Substitutions in an antibody Fv against general secretion pathway protein L

The site on Escherichia coli general secretion pathway protein L poses a problem of mixed chemistry. Its helices and loops place aromatic and aliphatic side chains among amides, hydroxyls and carboxylates, so a binder must cover nonpolar surface without stranding polar groups. All structures here are computed rather than measured, as is every gain, loss or lack of change.

Target: MPESLMVIRSSSTLRKHWEWMTFSADSVSSVHTLTDDLPLESLADQPGAGNVHLLIPPEGLLYRSLTLPNAKYKLTAQTLQWLAEETLPDNTQDWHWTVVDKQNESVEVIGIQSEKLSRYLERLHTAGLNVTRVFARWLLSSLGSR

Starting Fv: VH: QVQLQESGPGLVKPSETLSLTCTVSGFSVFNQKLHWVRQAPGKGLEWLGVIRSYGNTNYNTPFTSRLTISVDTSKNQFSLKLSSVTAADTAVYYCARERQQALLHWGQGTLVTVSS VL: EIVLTQSPDFQSVTPKEKVTITCRASQSVNPLLHWYQQKPDQSPKLLIKHASRLESGIPSRFSGSGSGTDFTLTINSLEAEDAATYYCQQTSEYPWTFGQGTKLEIK

A model of the two together, with the target as the first chain:
């Protein structure tokens, strides 16, 4: 039995709005906009508040094409993070990286600053929303096409 | 100024649960990679595990069934629970904060003795 | 599990001399190999990260080098305050592991 699902994303910083929609066994809602009149906490009573998928908009993501030091270089969470962050000038921040494609010595990744991701998650958690998955919009579109 | 401070009972009986708290200041425990490391008297350093955002954890292999690391953001603390302790768990326990894949900030350590 | 083997286990040295400590990993950890200093009754202190990157506030007499499986910590003119135990650590994959330590004493 499918459980209710909420999909939510932050609007651009200029608007300070959240957009969300719900999925249930029988229906998909329209896209709703949370305006300045209502707090994010008002979503805690909506279907899917216990199963929230957060979409990170493209402007919040960083794309990198990495070249491995050699074909046998072992990619772990730590080595991937090091490789990706060495491409950033004067980086003092931790980032969360996800591999999008890997062919031979070429690795394509997307990233978000860990602090930025955590602020999204903390804000939603404080509002009573249980985030179970985080998606890049590009990745979700790919999943939806399949 | 970043500070980490371990606290908890210095004496624990065999078979009971060792419970320690790391209280931090100068940063929020939210969005941090927070580790526990121990050192038996006269011995080297032993990595125990880490907790990251989302509550994701990784524990050293011998501890996977006995170790729990958790975060309390409201108190700006994270903690360690090690169940079913024996004398072999006697050690100085350190909490530490990871930056750029290395352990940059360390607590002063607290000795825990497991004895009946 | 990646095993780190340090050499030597113990070294007694004269002030002003150059000291070299080695760390060998059972498989490549490049460049996620770090060095810590621990004085008696103190917590470890990060000296070098990513094999060769000197941590802020650490004296320039400390340096790190190496890649792959073989790494070296060098103290280029030992001072009395450098008497301590030194540990290497790999963080390229879980579980994270430390070397067994190298104790330096002053003659």
């Amino acid at each position: 039995m499918p459980e209710s699902l909420m999909v939510i994303r932050s609007s651009s910083t200029l608007r300070k709005h959240w957009e969300w929609m719900t999925f249930s066994a029988d229906s998909v809602s329209s896209v709703h906009t949370l305006t300045d009149d209502l707090p994010l906490e008002s979503l805690a009573d909506q279907p899917g508040a216990g199963n929230v998928h957060l979409l990170i908009p493209p402007e919040g993501l960083l794309y990198r094409s990495l070249t491995l030091p050699n074909a046998k270089y072992k990619l772990t969470a730590q080595t991937l993070q090091w490789l990706a962050e060495e491409t950033l000038p004067d980086n003092t921040q931790d980032w969360h990286w996800t591999v999008v494609d890997k062919q031979n010595e070429s690795v394509e990744v997307i990233g978000i600053q860990s602090e930025k991701l955590s602020r999204y998650l903390e804000r939603l958690h404080t509002a009573g929303l249980n985030v179970t998955r985080v998606f890049a919009r590009w990745l979700l579109s790919s999943l939806g096409s399949r | 100024q970043v500070q980490l401070q371990e606290s908890g009972p210095g004496l624990v009986k065999p078979s009971e649960t060792l419970s320690l708290t790391c209280t931090v200041s100068g940063f929020s425990v939210f969005n941090q990679k927070l580790h526990w490391v121990r050192q038996a008297p006269g011995k080297g350093l032993e990595w125990l595990g880490v907790i990251r955002s989302y509550g994701n954890t990784n524990y050293n292999t011998p501890f996977t069934s006995r170790l729990t690391i958790s975060v309390d953001t409201s108190k700006n603390q994270f903690s360690l629970k090690l169940s079913s302790v024996t004398a072999a768990d006697t050690a100085v326990y350190y909490c530490a904060r990871e930056r750029q894949q290395a352990l940059l900030h360390w607590g002063q350590g607290t000795l825990v003795t497991v004895s009946s | 599990e990646i095993v780190l083997t340090q050499s030597p286990d113990f070294q007694s040295v004269t002030p002003k001399e150059k000291v070299t400590i080695t760390c060998r990993a059972s498989q490549s950890v490049n460049p996620l190999l770090h060095w810590y200093q621990q004085k008696p009754d103190q917590s470890p202190k990060l000296l070098i990260k990513h094999a060769s990157r000197l941590e802020s506030g650490i004296p320039s007499r400390f340096s790190g080098s190496g890649s792959g499986t073989d790494f070296t910590l060098t103290i280029n003119s030992l001072e009395a305050e450098d008497a301590a135990t030194y540990y290497c650590q790999q963080t390229s994959e879980y579980p994270w592991t430390f070397g067994q330590g190298t104790k330096l004493e002053i003659k």

Binder residues are marked HC (heavy chain) or LC (light chain), and unmarked residues belong to the target. Numbering is sequential along each chain.

1. HC N31D, LC P31A and LC Y94F together reduce predicted binding relative to the starting Fv, which remains the parent. In the parent, HC Asn31 hydrogen-bonds to Ser118 and the Ser114 backbone, LC Pro31 rests on Trp82, and LC Tyr94 hydrogen-bonds to Gln78. The design cannot be placed reliably on the target, and no single substitution can be blamed.

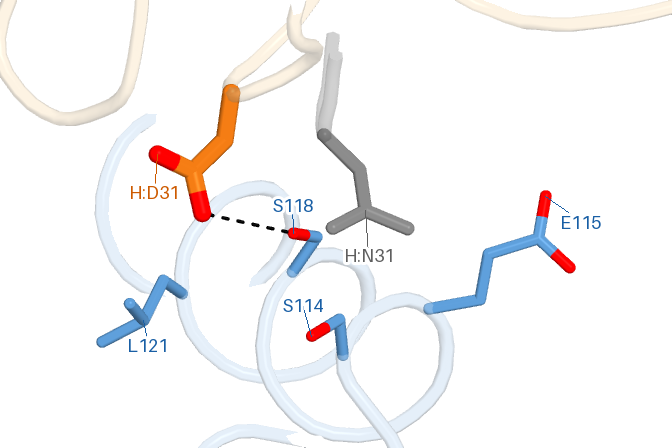
HC N31D beside Ser114, Glu115, Ser118 and Leu121, with the old side chain gray, the new one orange and target residues blue. Dashes in these pictures mark polar contacts in a single prediction; the discussion ignores those that don't recur across predictions.

2. HC N31I, HC E98R and LC S92Y are expected to hurt severely as a set. Isoleucine lacks the hydrogen-bonding amide of HC Asn31, arginine reverses a charge that grazes Asp94, and tyrosine adds bulk where the LC Ser92 backbone bonds to Thr76. No trustworthy pose emerges, so the new contacts are unknown.

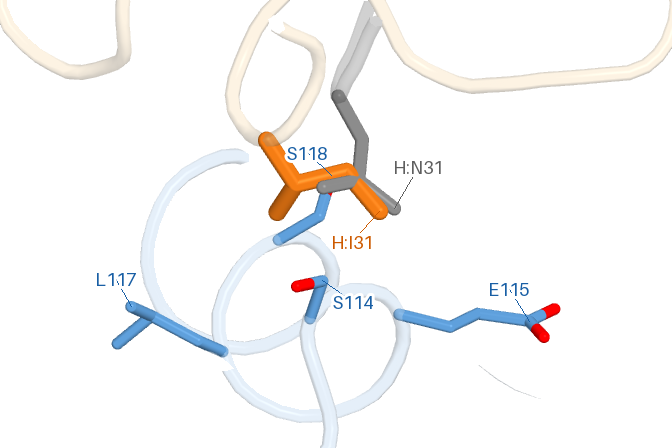
HC N31I with Ser114, Glu115, Leu117 and Ser118.

3. LC S92A leaves predicted binding essentially unchanged. The hydrogen bond to Thr76 comes from the binder's backbone and survives with alanine, suggesting that the serine hydroxyl is dispensable. HC Arg99 loses its bond to the Thr92 backbone. The parent is retained.

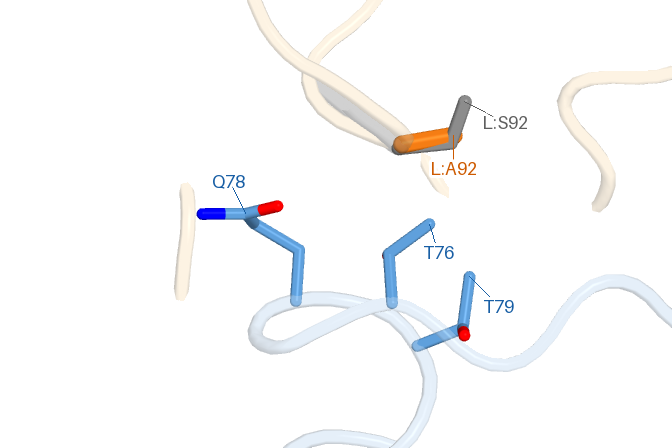
LC S92A near Thr76, Gln78 and Thr79.

4. The design with HC F30N and LC H50F underperforms in silico. The parent's HC Phe30 lies against Ser118, Leu121 and Glu122, while LC His50 meets Trp82. A small amide may cover that helix poorly, but the pose is uncertain and either substitution could be responsible.

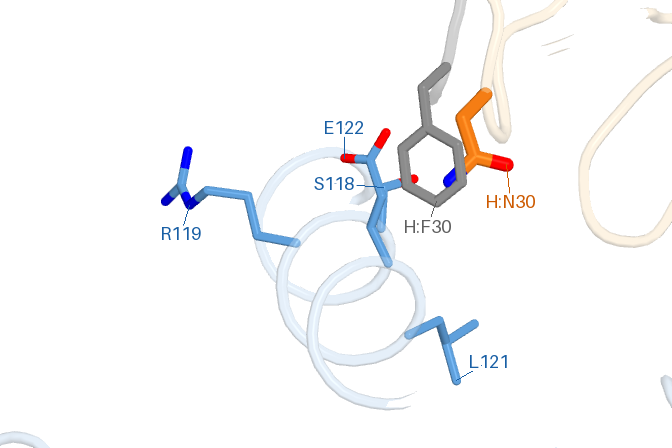
HC F30N beside Ser118, Arg119, Leu121 and Glu122.

5. LC Y94K reduces predicted binding. The tyrosine both leans on Gln78 and hydrogen-bonds to it. A flexible, charged lysine is probably a poor replacement for that flat surface, though there is no dependable pose to confirm this.

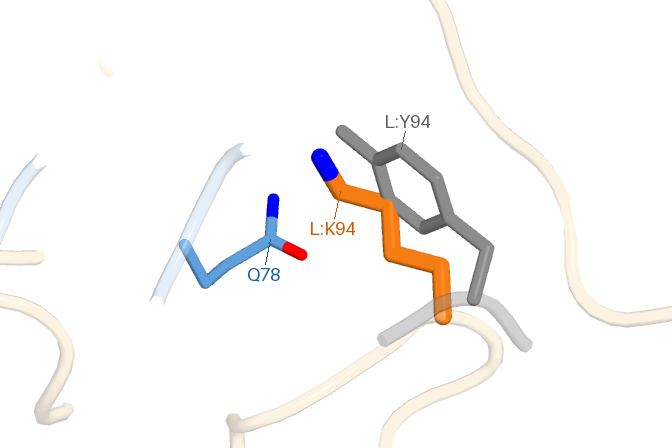
LC Y94K next to Gln78.

6. HC E98R alone sharply reduces predicted binding, so it could account for the outcome of design 2. The glutamate only brushes Asp94 and the design has no reliable pose, so contacts do not explain the loss. A bulky cation next to HC Arg99 may disturb the CDR-H3 loop.

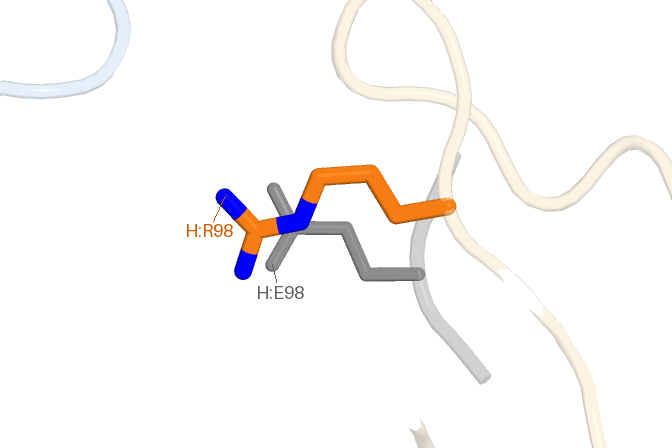
HC E98R, with no target residue close enough to draw.

7. With LC H50I, predicted binding is about the same. Isoleucine touches Trp82 as histidine does, so a ring seems unnecessary here. HC Gln101 gains a hydrogen bond to the Gln78 backbone, while HC Asn31 loses packing against Ser118 and HC Arg99 loses its Thr92 bond. The substitution is not kept.

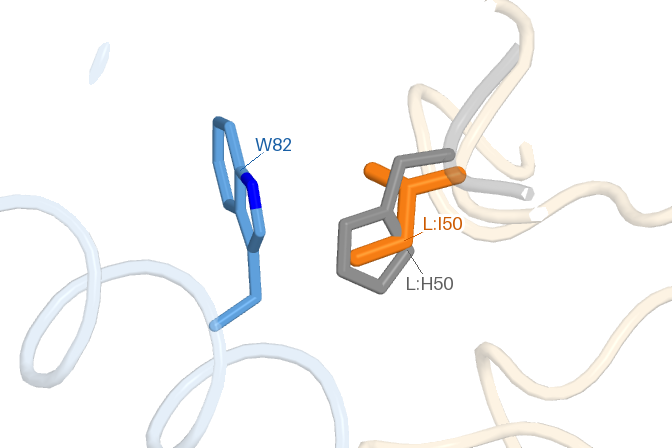
LC H50I against Trp82.

8. HC Q100R is expected to help. The glutamine hydrogen-bonds to the Asn91 backbone, whereas arginine lies along Glu85 and forms salt bridges with Glu85 and Asp90. A long cation appears to suit this acidic patch. HC Gln101 also gains a bond to Glu85, although HC Lys33 loses one to Gln81. This design becomes the parent.

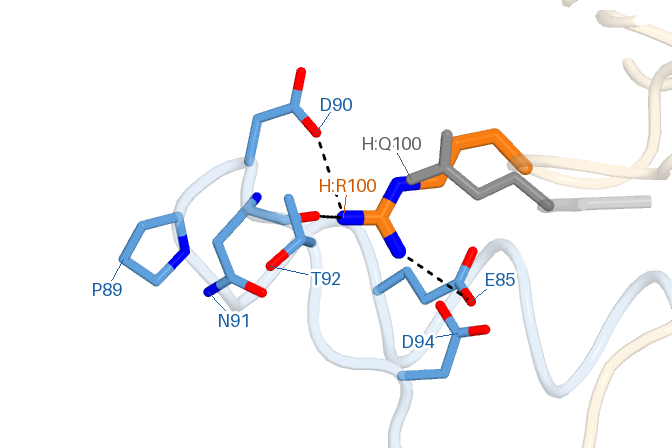
HC Q100R among Glu85, Asp90, Asn91, Thr92 and Asp94.

9. LC L32H underperforms by a wide margin in silico. The leucine nestles among Gln78, Thr79 and Trp82, where a polar, planar imidazole plausibly fits badly and is costly to desolvate. The design's own contacts cannot be modelled with confidence.

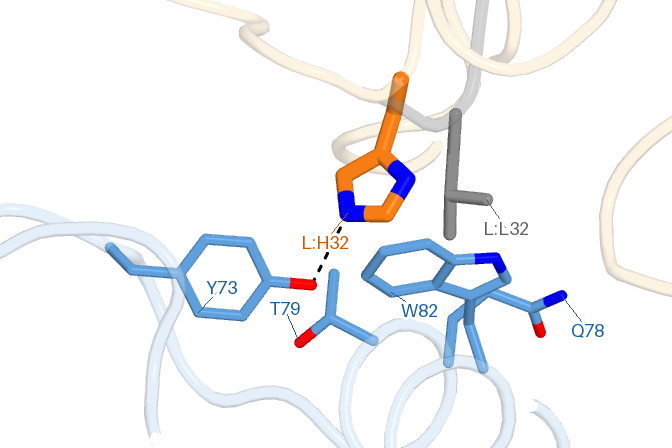
LC L32H with Tyr73, Gln78, Thr79 and Trp82.

10. Pairing HC Y54F with LC W96F improves predicted binding. HC Tyr54 contacts His96, Leu117, Ser118 and Leu121, while phenylalanine settles on Leu121 and Val134, a nonpolar pair that may favor a ring without a hydroxyl. The smaller LC Phe96 still touches Gln78, which gains hydrogen bonds to HC Glu98 and the LC Thr91 backbone but loses the one to LC Tyr94. Neither substitution is tested alone, and both pass into the new parent.

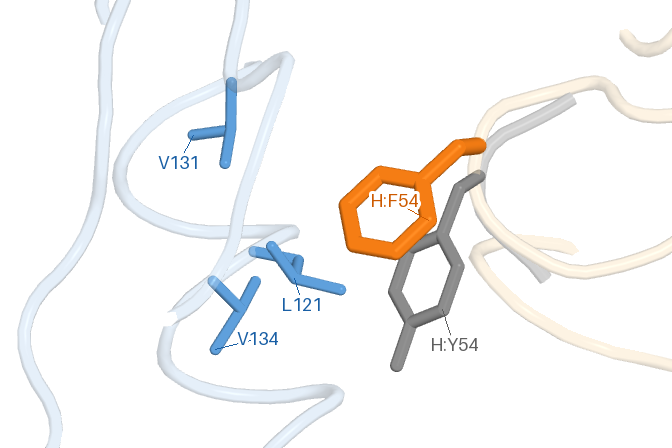
HC Y54F near Leu121, Val131 and Val134, with the old binder laid onto the new pose.

11. LC P31K is expected to hurt. Lysine keeps proline's contact with Trp82, but the neighboring LC Asn30 backbone loses its hydrogen bond to Tyr73, and the bonds from HC Glu98 to Gln78 and HC Gln101 to Glu85 also go. Gains elsewhere, including a salt bridge from HC Arg99 to Glu115, apparently do not compensate.

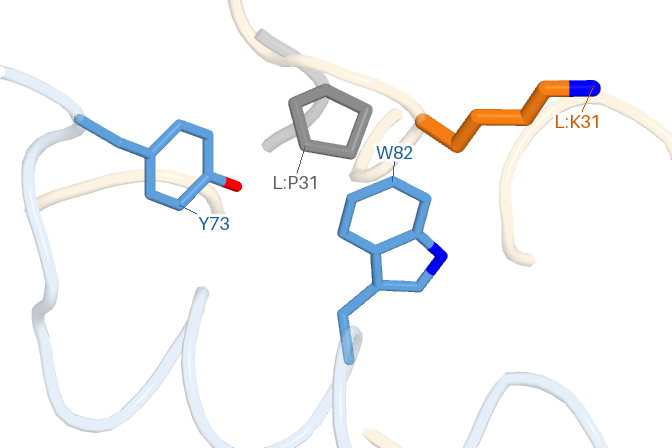
LC P31K beside Tyr73 and Trp82.

12. Predicted binding is also reduced by LC P31L. Again the Trp82 contact persists and the LC Asn30 bond to Tyr73 disappears. Since a charged and a nonpolar replacement behave alike, proline's rigidity may be what positions the loop in this parent.

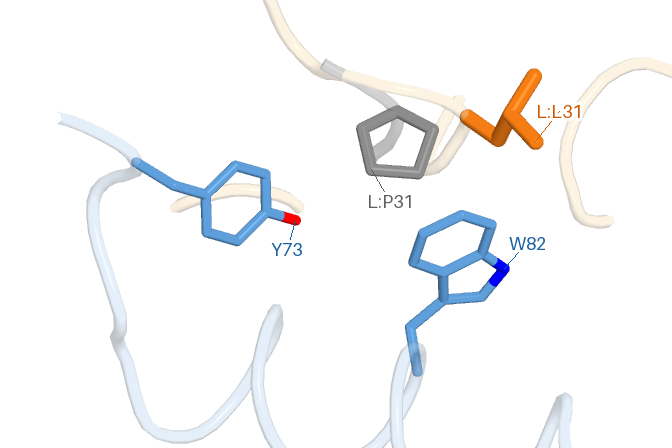
LC P31L beside Tyr73 and Trp82.

13. HC S53E, LC N30Y and LC S92A are together roughly neutral in silico. HC Ser53 has no stable target contact, and glutamate only skims His96. Both LC positions keep their backbone hydrogen bonds, to Tyr73 and Thr76 respectively, so the interface changes little. The parent stays.

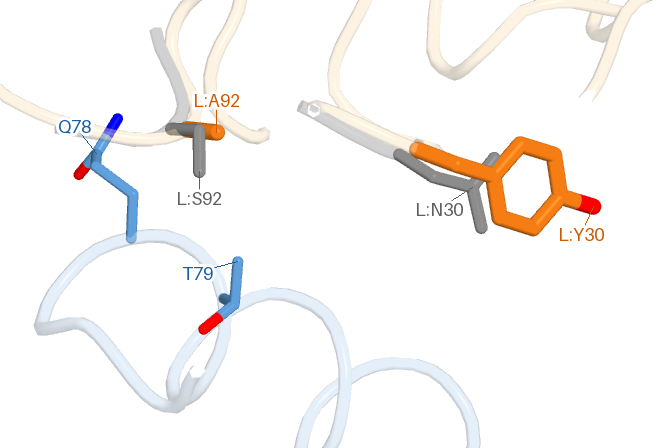
LC S92A and LC N30Y with Gln78 and Thr79.

14. The combination of LC N30L, LC P31K and LC S92A outperforms the parent in silico. LC Leu30 trades the backbone bond to Tyr73 for packing against Thr79 and Trp82, while LC Lys31 stays on Trp82 and LC Ala92 keeps the Thr76 bond. LC P31K is unfavorable alone, so context seems to matter: proline may be less useful once its neighbor no longer relies on the Tyr73 bond. LC N30L is not isolated, so the credit belongs to the set, and all three are carried forward.

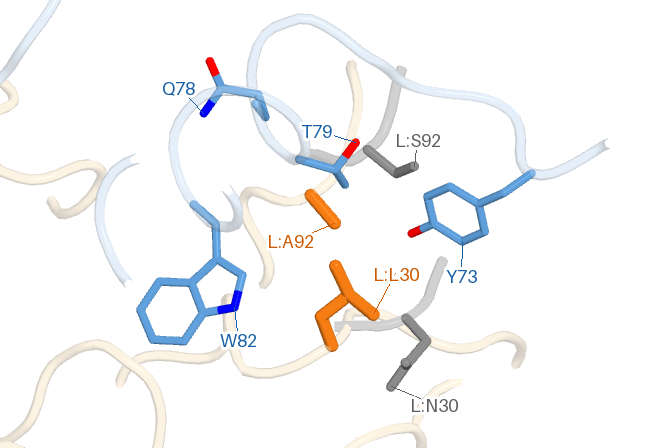
LC N30L and LC S92A with Tyr73, Gln78, Thr79 and Trp82.

15. HC F30N, LC H50F and LC T91L jointly lower predicted binding. HC Phe30 covers Leu121, Glu122 and His125, whereas asparagine scarcely reaches Ser118 and Glu122. LC Leu91 loses the backbone hydrogen bond to Gln78, while LC Phe50 maintains contact with Trp82. The lost helix packing and Gln78 bond are both plausible causes, but their effects cannot be separated.

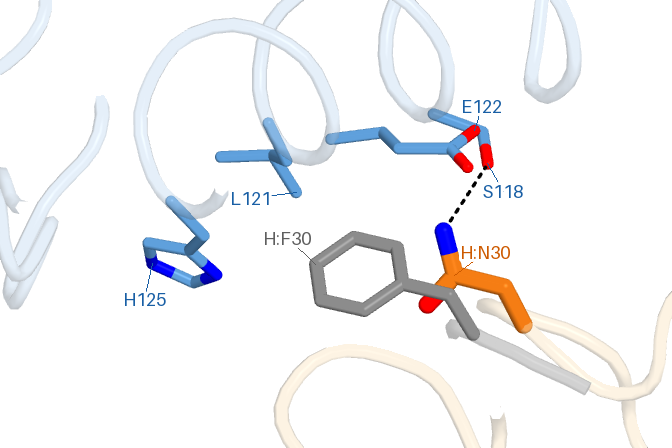
HC F30N beside Ser118, Leu121, Glu122 and His125.

16. With HC F30I, predicted binding is improved. Isoleucine touches the same Leu121, Glu122 and His125 as phenylalanine. Next door, HC Asn31 gains a hydrogen bond to Ser114 and packing against Ser118, while HC Ser28 exchanges its Glu122 bond for a packing contact. A more compact hydrophobe may let the loop seat better on the helix. The substitution is kept.

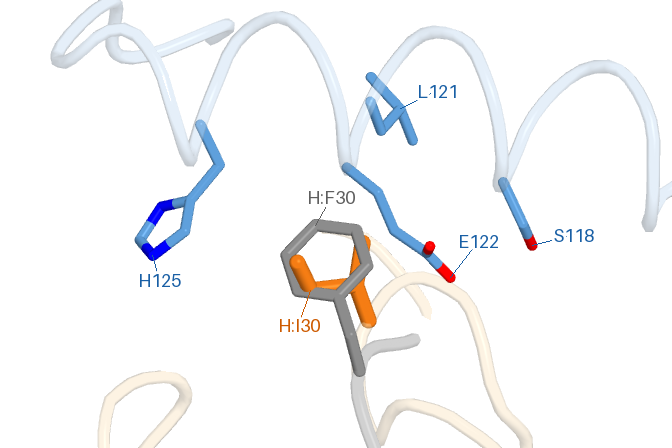
HC F30I beside Ser118, Leu121, Glu122 and His125.

Design 16 is the best overall, with a confidently modelled interface and predicted binding greatly improved over the start. It carries HC F30I, Y54F and Q100R, and LC N30L, P31K, S92A and W96F.

Final Fv: VH: QVQLQESGPGLVKPSETLSLTCTVSGFSVINQKLHWVRQAPGKGLEWLGVIRSFGNTNYNTPFTSRLTISVDTSKNQFSLKLSSVTAADTAVYYCARERRQALLHWGQGTLVTVSS VL: EIVLTQSPDFQSVTPKEKVTITCRASQSVLKLLHWYQQKPDQSPKLLIKHASRLESGIPSRFSGSGSGTDFTLTINSLEAEDAATYYCQQTAEYPFTFGQGTKLEIK

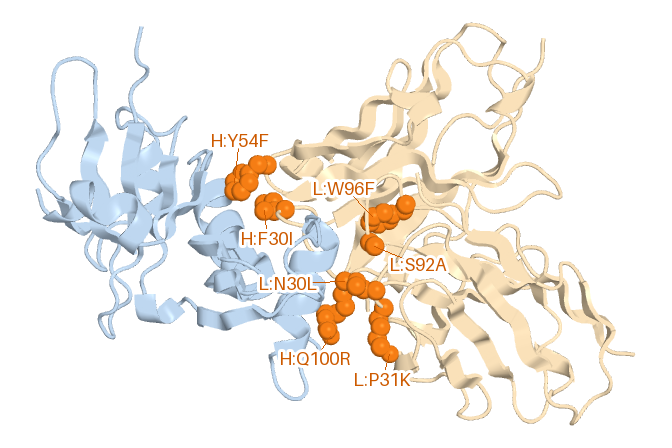
The whole final complex, with the target pale blue, the binder pale orange and side chains that differ from the start as orange spheres.

The predictions favor two nonpolar contact areas supported by complementary charge. Around Leu121, they prefer a compact hydrophobe at HC 30 and accommodate phenylalanine at HC 54, with HC Asn31 bonding to Ser114 and Ser118. Around Thr79 and Trp82, they favor leucine at LC 32 and, in combination with its accompanying substitutions, at LC 30. The target's carboxylates are met by arginines: in the final model HC Arg100 pairs with Glu85, HC Arg99 with Asp94, and LC Arg53 with Glu86. Gln78 is held by HC Glu98, the LC Thr91 backbone and LC Phe96. There is latitude for isoleucine at LC 50 and alanine at LC 92.

The predictions argue most strongly against arginine at HC 98 and histidine at LC 32. They also disfavor lysine at LC 94, replacing LC Pro31 on its own with lysine or leucine, and the combinations that put asparagine at HC 30.